Refining a nanobody against an E. coli helix-turn-helix protein

A tryptophan on one of the target's helices is the landmark of this site, with a glycine-rich loop to one side and a second tryptophan and an isoleucine to the other. The target is a helix-turn-helix domain-containing protein from Escherichia coli, and the binder is a 120-residue nanobody. All structures here are computed, and every verdict on binding comes from a prediction of the interface, not a measurement.

Target sequence: MDKNETLLLTTSRIREMLGGISRVTFLNWRKKWEAAGTPFPEPLHNLSVSSRHIYRYHDVVKFFESVGIISDSDNQ

Starting nanobody: QVQLVESGGGLVQAGGSLRLSCAASGSIFSILNMGWYRQAPGKQREVVATSDDNGYLNYADSVKGRFTISRDNDKNTVDLQMNNLKPEDTADYYCRAIVELPSGRWRIYWGQGTQVTVSS

Computed backbone of the complex, before any changes:
């Protein structure tokens, strides 16, 4: 049996995970994270086309944990 | 520590209105996103309306035109004006905020929830 979780995320899906923020807000947050020395993960180059970026789910969740957005509070 | 406190829930007849309020208090550098989610019995928690730190408002399709979110950055509050309520709006309503703490860390906080019941 294959218990695959969602392995890939679009930028739109990531914005939904963050509460439905705008594209401008997401870009501003990425700038804040980069300035803090914790840049948002790179997209998968082989799956990303033009401005439509695809990300690995594990990389995004690991990033959120590193900046404190997703922690044990996901179980609360 | 940060706390979110909701108020304004209750029982209302279909077609009626309610206004929910949520206040964030505690050690807060900034609120990055704040808004309302709901969960009906046996269903997944879903977004209702949110306000991000750039003034963008996001609404679920099912509430567009009936609900209005408003944010007061001076008071760290977010209100949800719910008009023309329908029985399908019956749910526990939760306030949620993504907060930047003075340490620079980001954290998600949830309120305890307030019940909204819409009778036909």
């Amino acid at each position: 049996m294959d218990k695959n979780e969602t392995l890939l995320l679009t930028t739109s899906r990531i914005r939904e995970m963050l509460g439905g923020i705008s594209r401008v807000t997401f870009l501003n947050w990425r700038k804040k994270w980069e300035a803090a020395g914790t840049p948002f993960p790179e997209p998968l180059h082989n799956l990303s086309v033009s401005s439509r970026h695809i990300y690995r789910y594990h990389d995004v969740v690991k990033f959120f944990e590193s900046v404190g957005i997703i922690s044990d509070s996901d179980n609360q | 520590q940060v706390q979110l406190v909701e108020s304004g829930g209750g029982l209302v007849q279909a077609g009626g209105s309610l206004r929910l309020s949520c206040a964030a208090s505690g050690s807060i550098f900034s609120i990055l996103n704040m808004g309302w989610y709901r969960q009906a019995p046996g269903k997944q928690r879903e977004v209702v309306a949110t306000s991000d730190d750039n003034g963008y408002l996001n609404y679920a399709d099912s509430v567009k035109g009936r609900f209005t979110i408003s944010r007061d950055n001076d008071k760290n509050t977010v209100d949800l004006q719910m008009n023309n309520l329908k029985p399908e709006d019956t749910a526990d309503y939760y306030c949620r905020a993504i907060v930047e703490l003075p340490s620079g860390r980001w954290r998600i906080y949830w309120g305890q929830g307030t019940q909204v019941t819409v009778s036909s």

Numbering runs sequentially along each chain and follows no antibody scheme. The landmark tryptophan is target W29, which all three CDRs reach. CDR2 lies along the target's G19–S22 loop, while CDR3 spans target L18, K32, W33 and I69. Each step modifies the best design so far, called the parent.

Step 1. Y56→L replaces a CDR2 tyrosine that rests against target I21 and S22. Predicted binding is reduced. The leucine only grazes S22, and binder D52 loses its hydrogen bonds to that serine. The broad ring probably both covers the loop and steadies the polar contacts beside it.

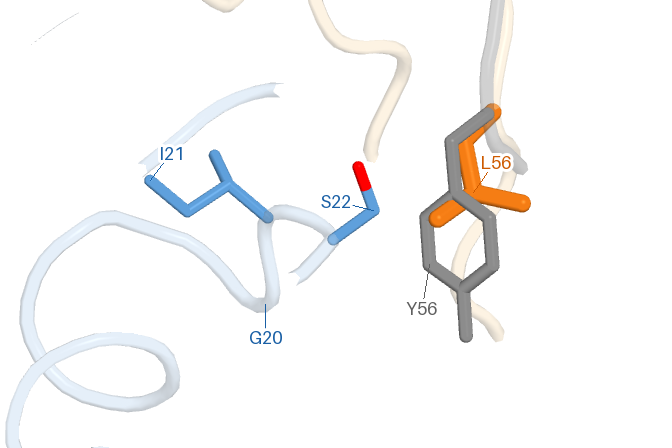
Y56→L beside target G20, I21 and S22, with the old side chain in gray, the new one in orange and target residues in blue. These views use one predicted model apiece and draw its polar contacts as dashes; the description keeps to bonds found in a majority of the models.

Step 2. D52→G removes a CDR2 aspartate that contacts target I21 and T25 and hydrogen-bonds to T25 and to both the side chain and backbone of S22. The variant ranks far worse, and no reliable bound arrangement emerges. A carboxylate is well suited to gathering hydroxyls and a backbone amide where a loop meets a helix, so this one likely anchors CDR2.

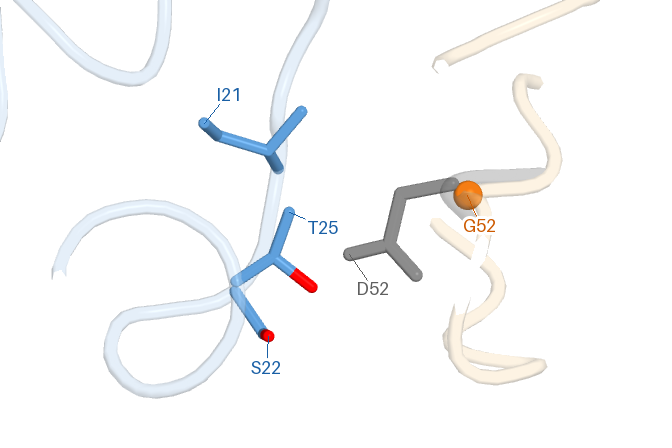
D52→G, with the variant laid onto the earlier design's pose, near target I21, S22 and T25.

Step 3. L32→F enlarges a CDR1 leucine that leans on target W29. The modelled interface deteriorates. The phenylalanine keeps W29 and reaches target K32, but binder D52 loses its contact with I21 and its bonds to S22. The extra bulk may shift the nanobody enough to loosen CDR2.

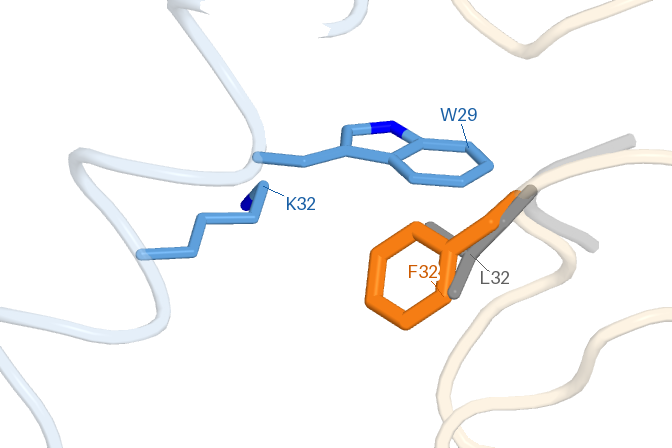
L32→F next to target W29 and K32.

Step 4. W106→F alters the CDR3 tryptophan that lies against target W29, W33 and I69 and makes backbone-to-backbone hydrogen bonds with V67 and I69. Predicted binding is sharply reduced. The complex cannot be modelled with confidence, so there are no new contacts to read, but aromatic character alone appears insufficient here.

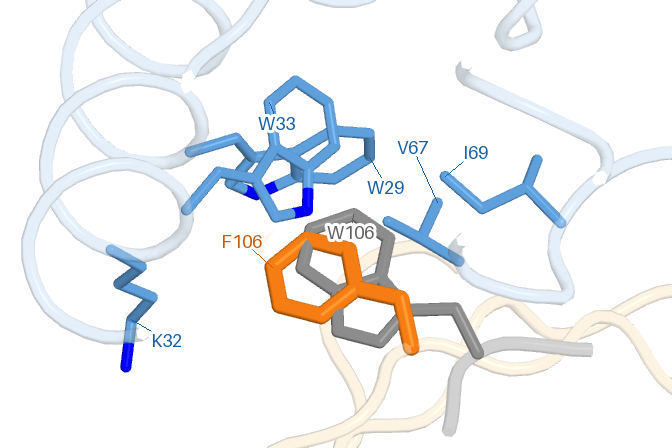
W106→F among target W29, K32, W33, V67 and I69.

Step 5. N54→D puts a charge on a CDR2 residue that just brushes target V24, T25 and N28. The design ranks worse. The aspartate gains a hydrogen bond to T25, so the contacts do not explain the result. A third consecutive carboxylate, after binder D52 and D53, may be unfavorable.

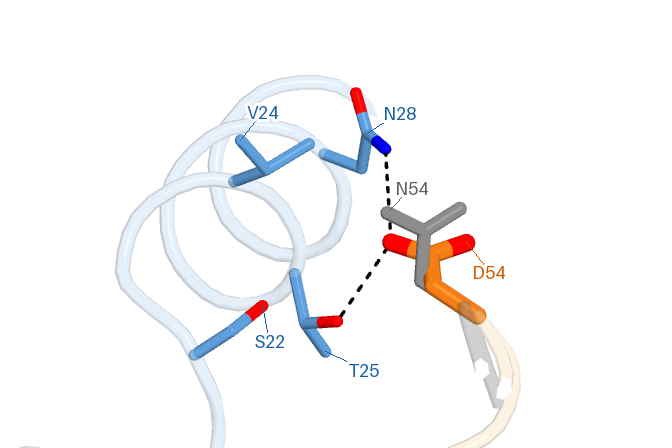
N54→D near target S22, V24, T25 and N28.

Step 6. N33→V changes a CDR1 asparagine that sits against target W29. The modelled interface improves, and this becomes the parent. Valine keeps W29 and adds target I21, although binder I98 slips off W29. A compact nonpolar group plausibly suits the space between two hydrophobic side chains better than an amide does.

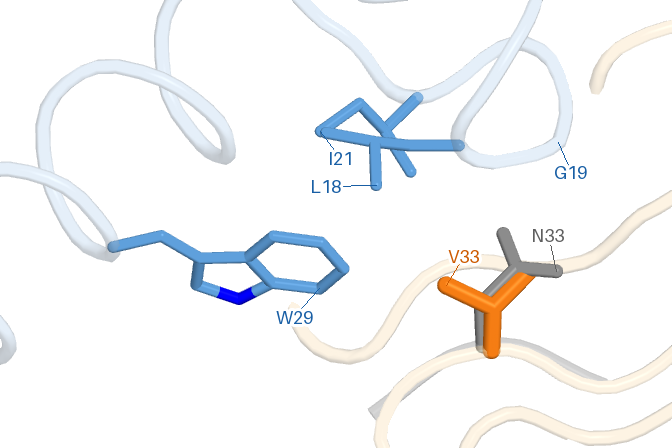
N33→V with target L18, G19, I21 and W29.

Step 7. R96→W replaces a CDR3 arginine that hydrogen-bonds to the backbone of target M17. Predicted binding is improved, and the change is carried forward alongside V33. The indole lies over target L18 and G19, binder N58 gains a bond to the G19 backbone, and binder I98 returns to W29. Glycine leaves its backbone exposed, and covering that surface with a flat ring seems worth more than the arginine's bond.

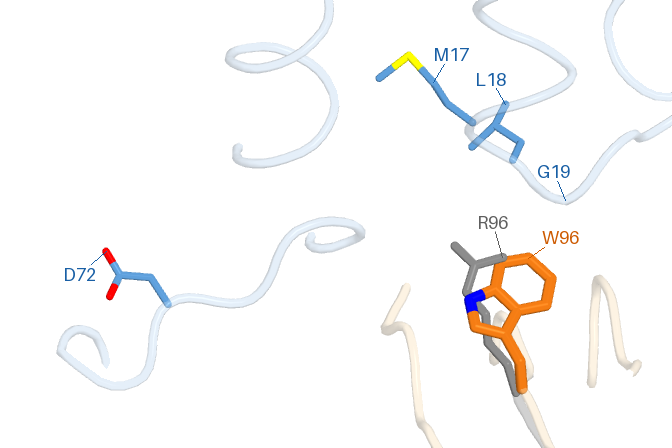
R96→W beside target M17, L18, G19 and D72.

Step 8. I98→Q makes polar a CDR3 residue that bridges target L18 and W29. The variant ranks far below the parent. Glutamine retains W29 but not L18, while the bond from binder N58 to G19 and a contact between binder W106 and target K32 both disappear. An amide is probably a poor substitute in this hydrophobic cluster.

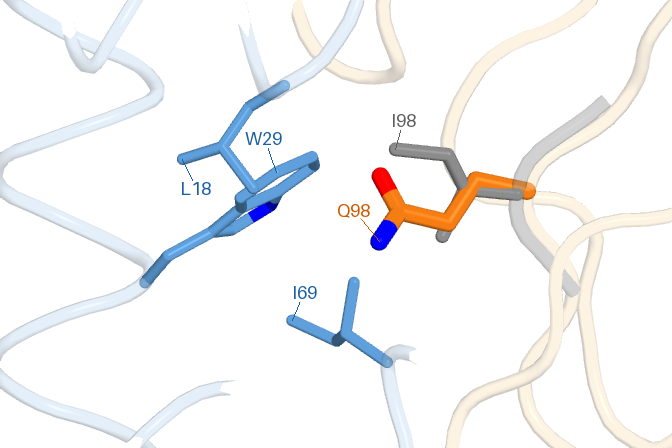
I98→Q among target L18, W29 and I69.

Step 9. N58→H in CDR2 comes with W106→Q in CDR3. The asparagine bonds to the backbone of target G19 and touches G20, while the tryptophan contacts target W29, K32, W33 and I69 and pairs its backbone with V67 and I69. Predicted binding is reduced. Histidine keeps only G20, and glutamine hydrogen-bonds to W33 and keeps the I69 backbone bond but gives up the packing. Either loss could be responsible.

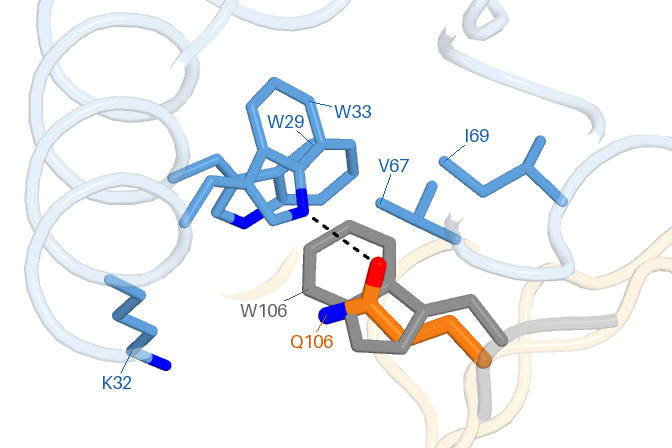
W106→Q with target W29, K32, W33, V67 and I69.

Step 10. L32→F is tried again, now with V33 and W96 in place and the leucine still against target W29. The modelled interface deteriorates. The ring again reaches target K32, and this time that lysine loses its salt bridge with binder E100 and its contact with binder W106. The phenylalanine appears to gain its contact at the expense of more useful ones.

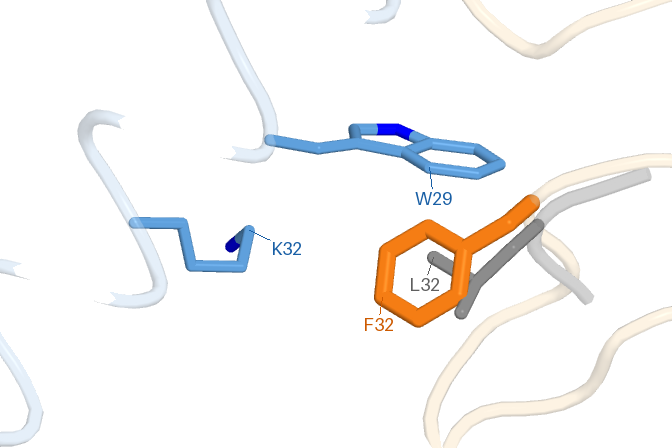
L32→F in the updated parent, beside target W29 and K32.

Step 11. D53→S shortens a CDR2 aspartate that both touches and hydrogen-bonds to target W29. The design ranks worse. Serine only skims T25 and W29, and likely lacks the reach to accept a hydrogen bond from the indole NH.

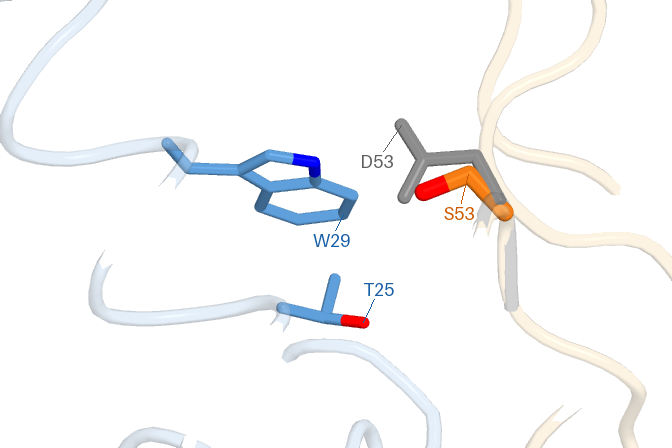
D53→S near target T25 and W29.

Step 12. V33→Y puts a large aromatic residue in place of the CDR1 valine, which in this parent contacts target W29. Predicted binding falls steeply, and the model finds no trustworthy docking. Since valine outranks both asparagine and tyrosine, the space probably calls for something small as well as nonpolar.

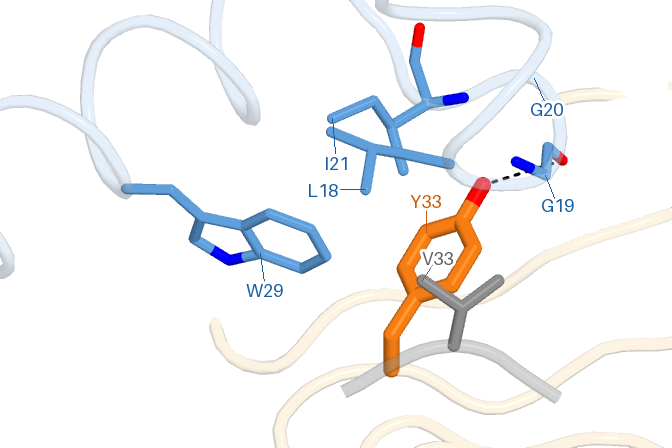
V33→Y with target L18, G19, G20, I21 and W29.

Step 13. L32→W is combined with R105→I. The CDR1 leucine touches target W29, and the CDR3 arginine makes only glancing contact with target E65 through G68. The modelled interface deteriorates badly. Tryptophan reaches W29 and K32, isoleucine settles against G68, and binder D53 loses its packing with W29. Crowding at binder position 32 would fit both phenylalanine results, but the loss of the arginine may also contribute.

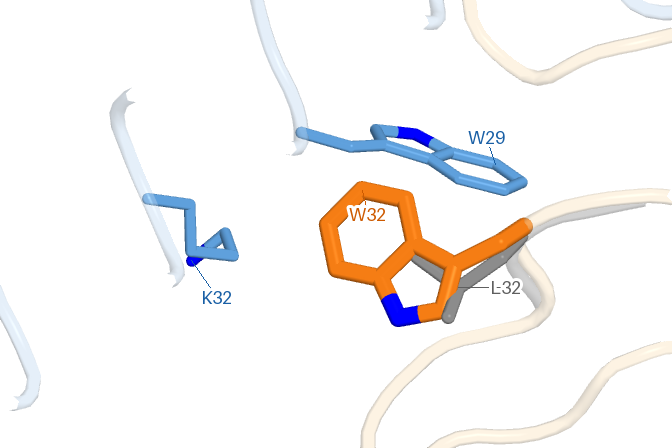
L32→W beside target W29 and K32.

Step 14. T50→S removes one methyl group from a CDR2 threonine that rests against target G19 and bonds to its backbone. The variant ranks far worse. Serine keeps the hydrogen bond but not the packing, and binder N58 loses its own bond to G19. The methyl may hold this corner snug against the loop, though the penalty is large for so small a change.

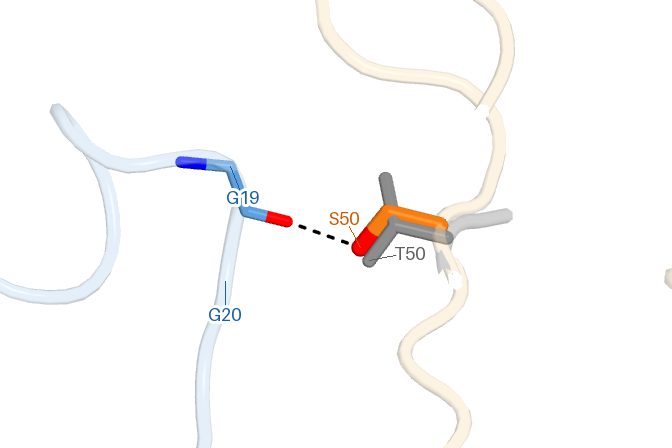
T50→S at target G19 and G20.

Step 15. W106→F is repeated in the current parent, where the tryptophan contacts target W29, K32, W33 and I69 and makes backbone bonds to V67 and I69. Predicted binding is greatly reduced. Phenylalanine touches the same four residues but lacks the I69 backbone bond, and binder D53 trades packing with W29 for a bond to T25. These modest differences do not readily explain so large a drop. The indole's particular fit may matter.

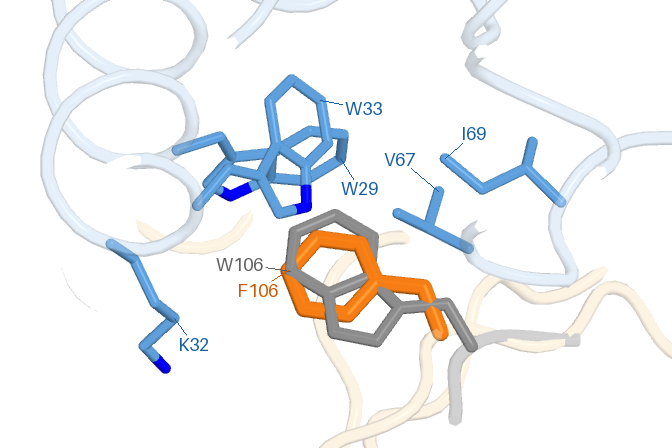
W106→F in the updated parent, among target W29, K32, W33, V67 and I69.

Step 16. L32→G and I108→V trim a CDR1 residue touching target W29 and a CDR3 residue touching target I69. The modelled interface improves, and both changes enter the parent. Glycine scarcely meets W29, while valine keeps I69. Binder V33 regains I21 and binder I98 now reaches I69. As in step 15, binder D53 swaps W29 packing for a T25 bond and position 106 loses its I69 backbone bond, so those shifts are unlikely to explain that step's penalty. Less bulk may let the neighboring residues seat more closely, but neither change can be credited alone.

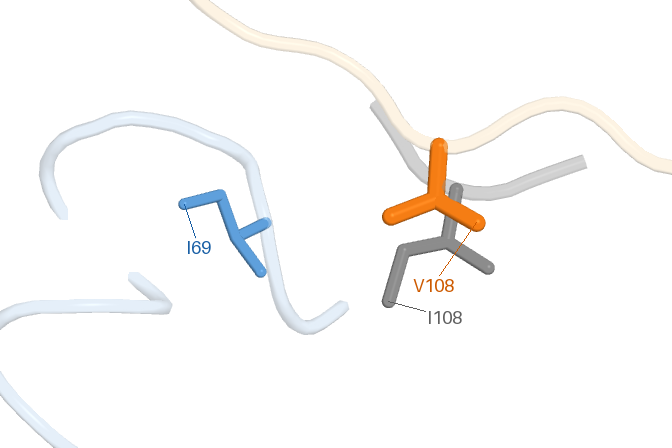
I108→V next to target I69.

Step 17. L57→I alters a CDR2 residue with no persistent target contact. Predicted binding is essentially unchanged, and the parent is retained. Isoleucine does not engage the target either, which probably explains the indifference.

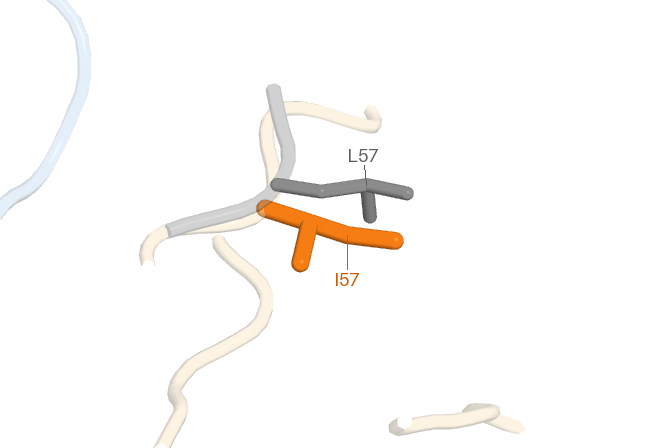
L57→I, with no target residue close enough to be drawn.

The best design is the one from step 16, carrying L32→G, N33→V, R96→W and I108→V. It ranks far better than the start, and its interface is predicted with confidence.

Final nanobody: QVQLVESGGGLVQAGGSLRLSCAASGSIFSIGVMGWYRQAPGKQREVVATSDDNGYLNYADSVKGRFTISRDNDKNTVDLQMNNLKPEDTADYYCWAIVELPSGRWRVYWGQGTQVTVSS

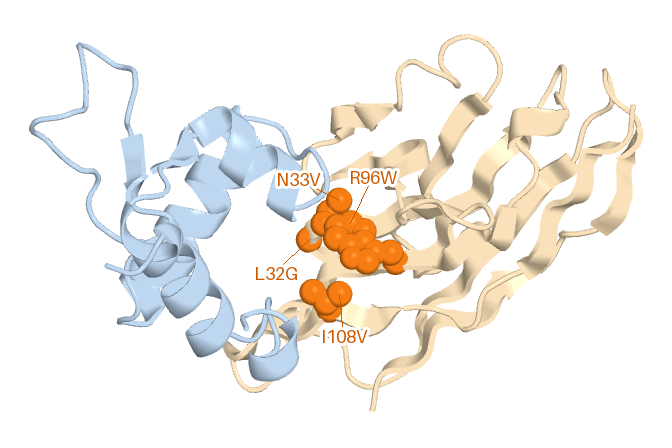
The final complex, with the target in pale blue, the binder in pale orange and side chains that differ from the start as orange spheres.

The predictions favor a binder that covers the target's hydrophobic side chains while satisfying the polar groups of its glycine-rich loop. Around target L18, I21, W29, W33 and I69, that means a small nonpolar residue at binder position 33, isoleucine at 98, and tryptophans at 96 and 106. Along the loop and adjoining helix, the models favor binder T50 at target G19, D52 at S22 and T25, D53 at W29, and the Y56 ring over I21 and S22. Binder N58 adds a bond to G19 and E100 pairs with target K32, though neither is tested alone.

They disfavor aromatic bulk at binder positions 32 and 33, a polar residue at 98, another carboxylate at 54, and smaller side chains at 50, 52, 53, 56 or 106. A new contact is best judged together with whatever it displaces nearby.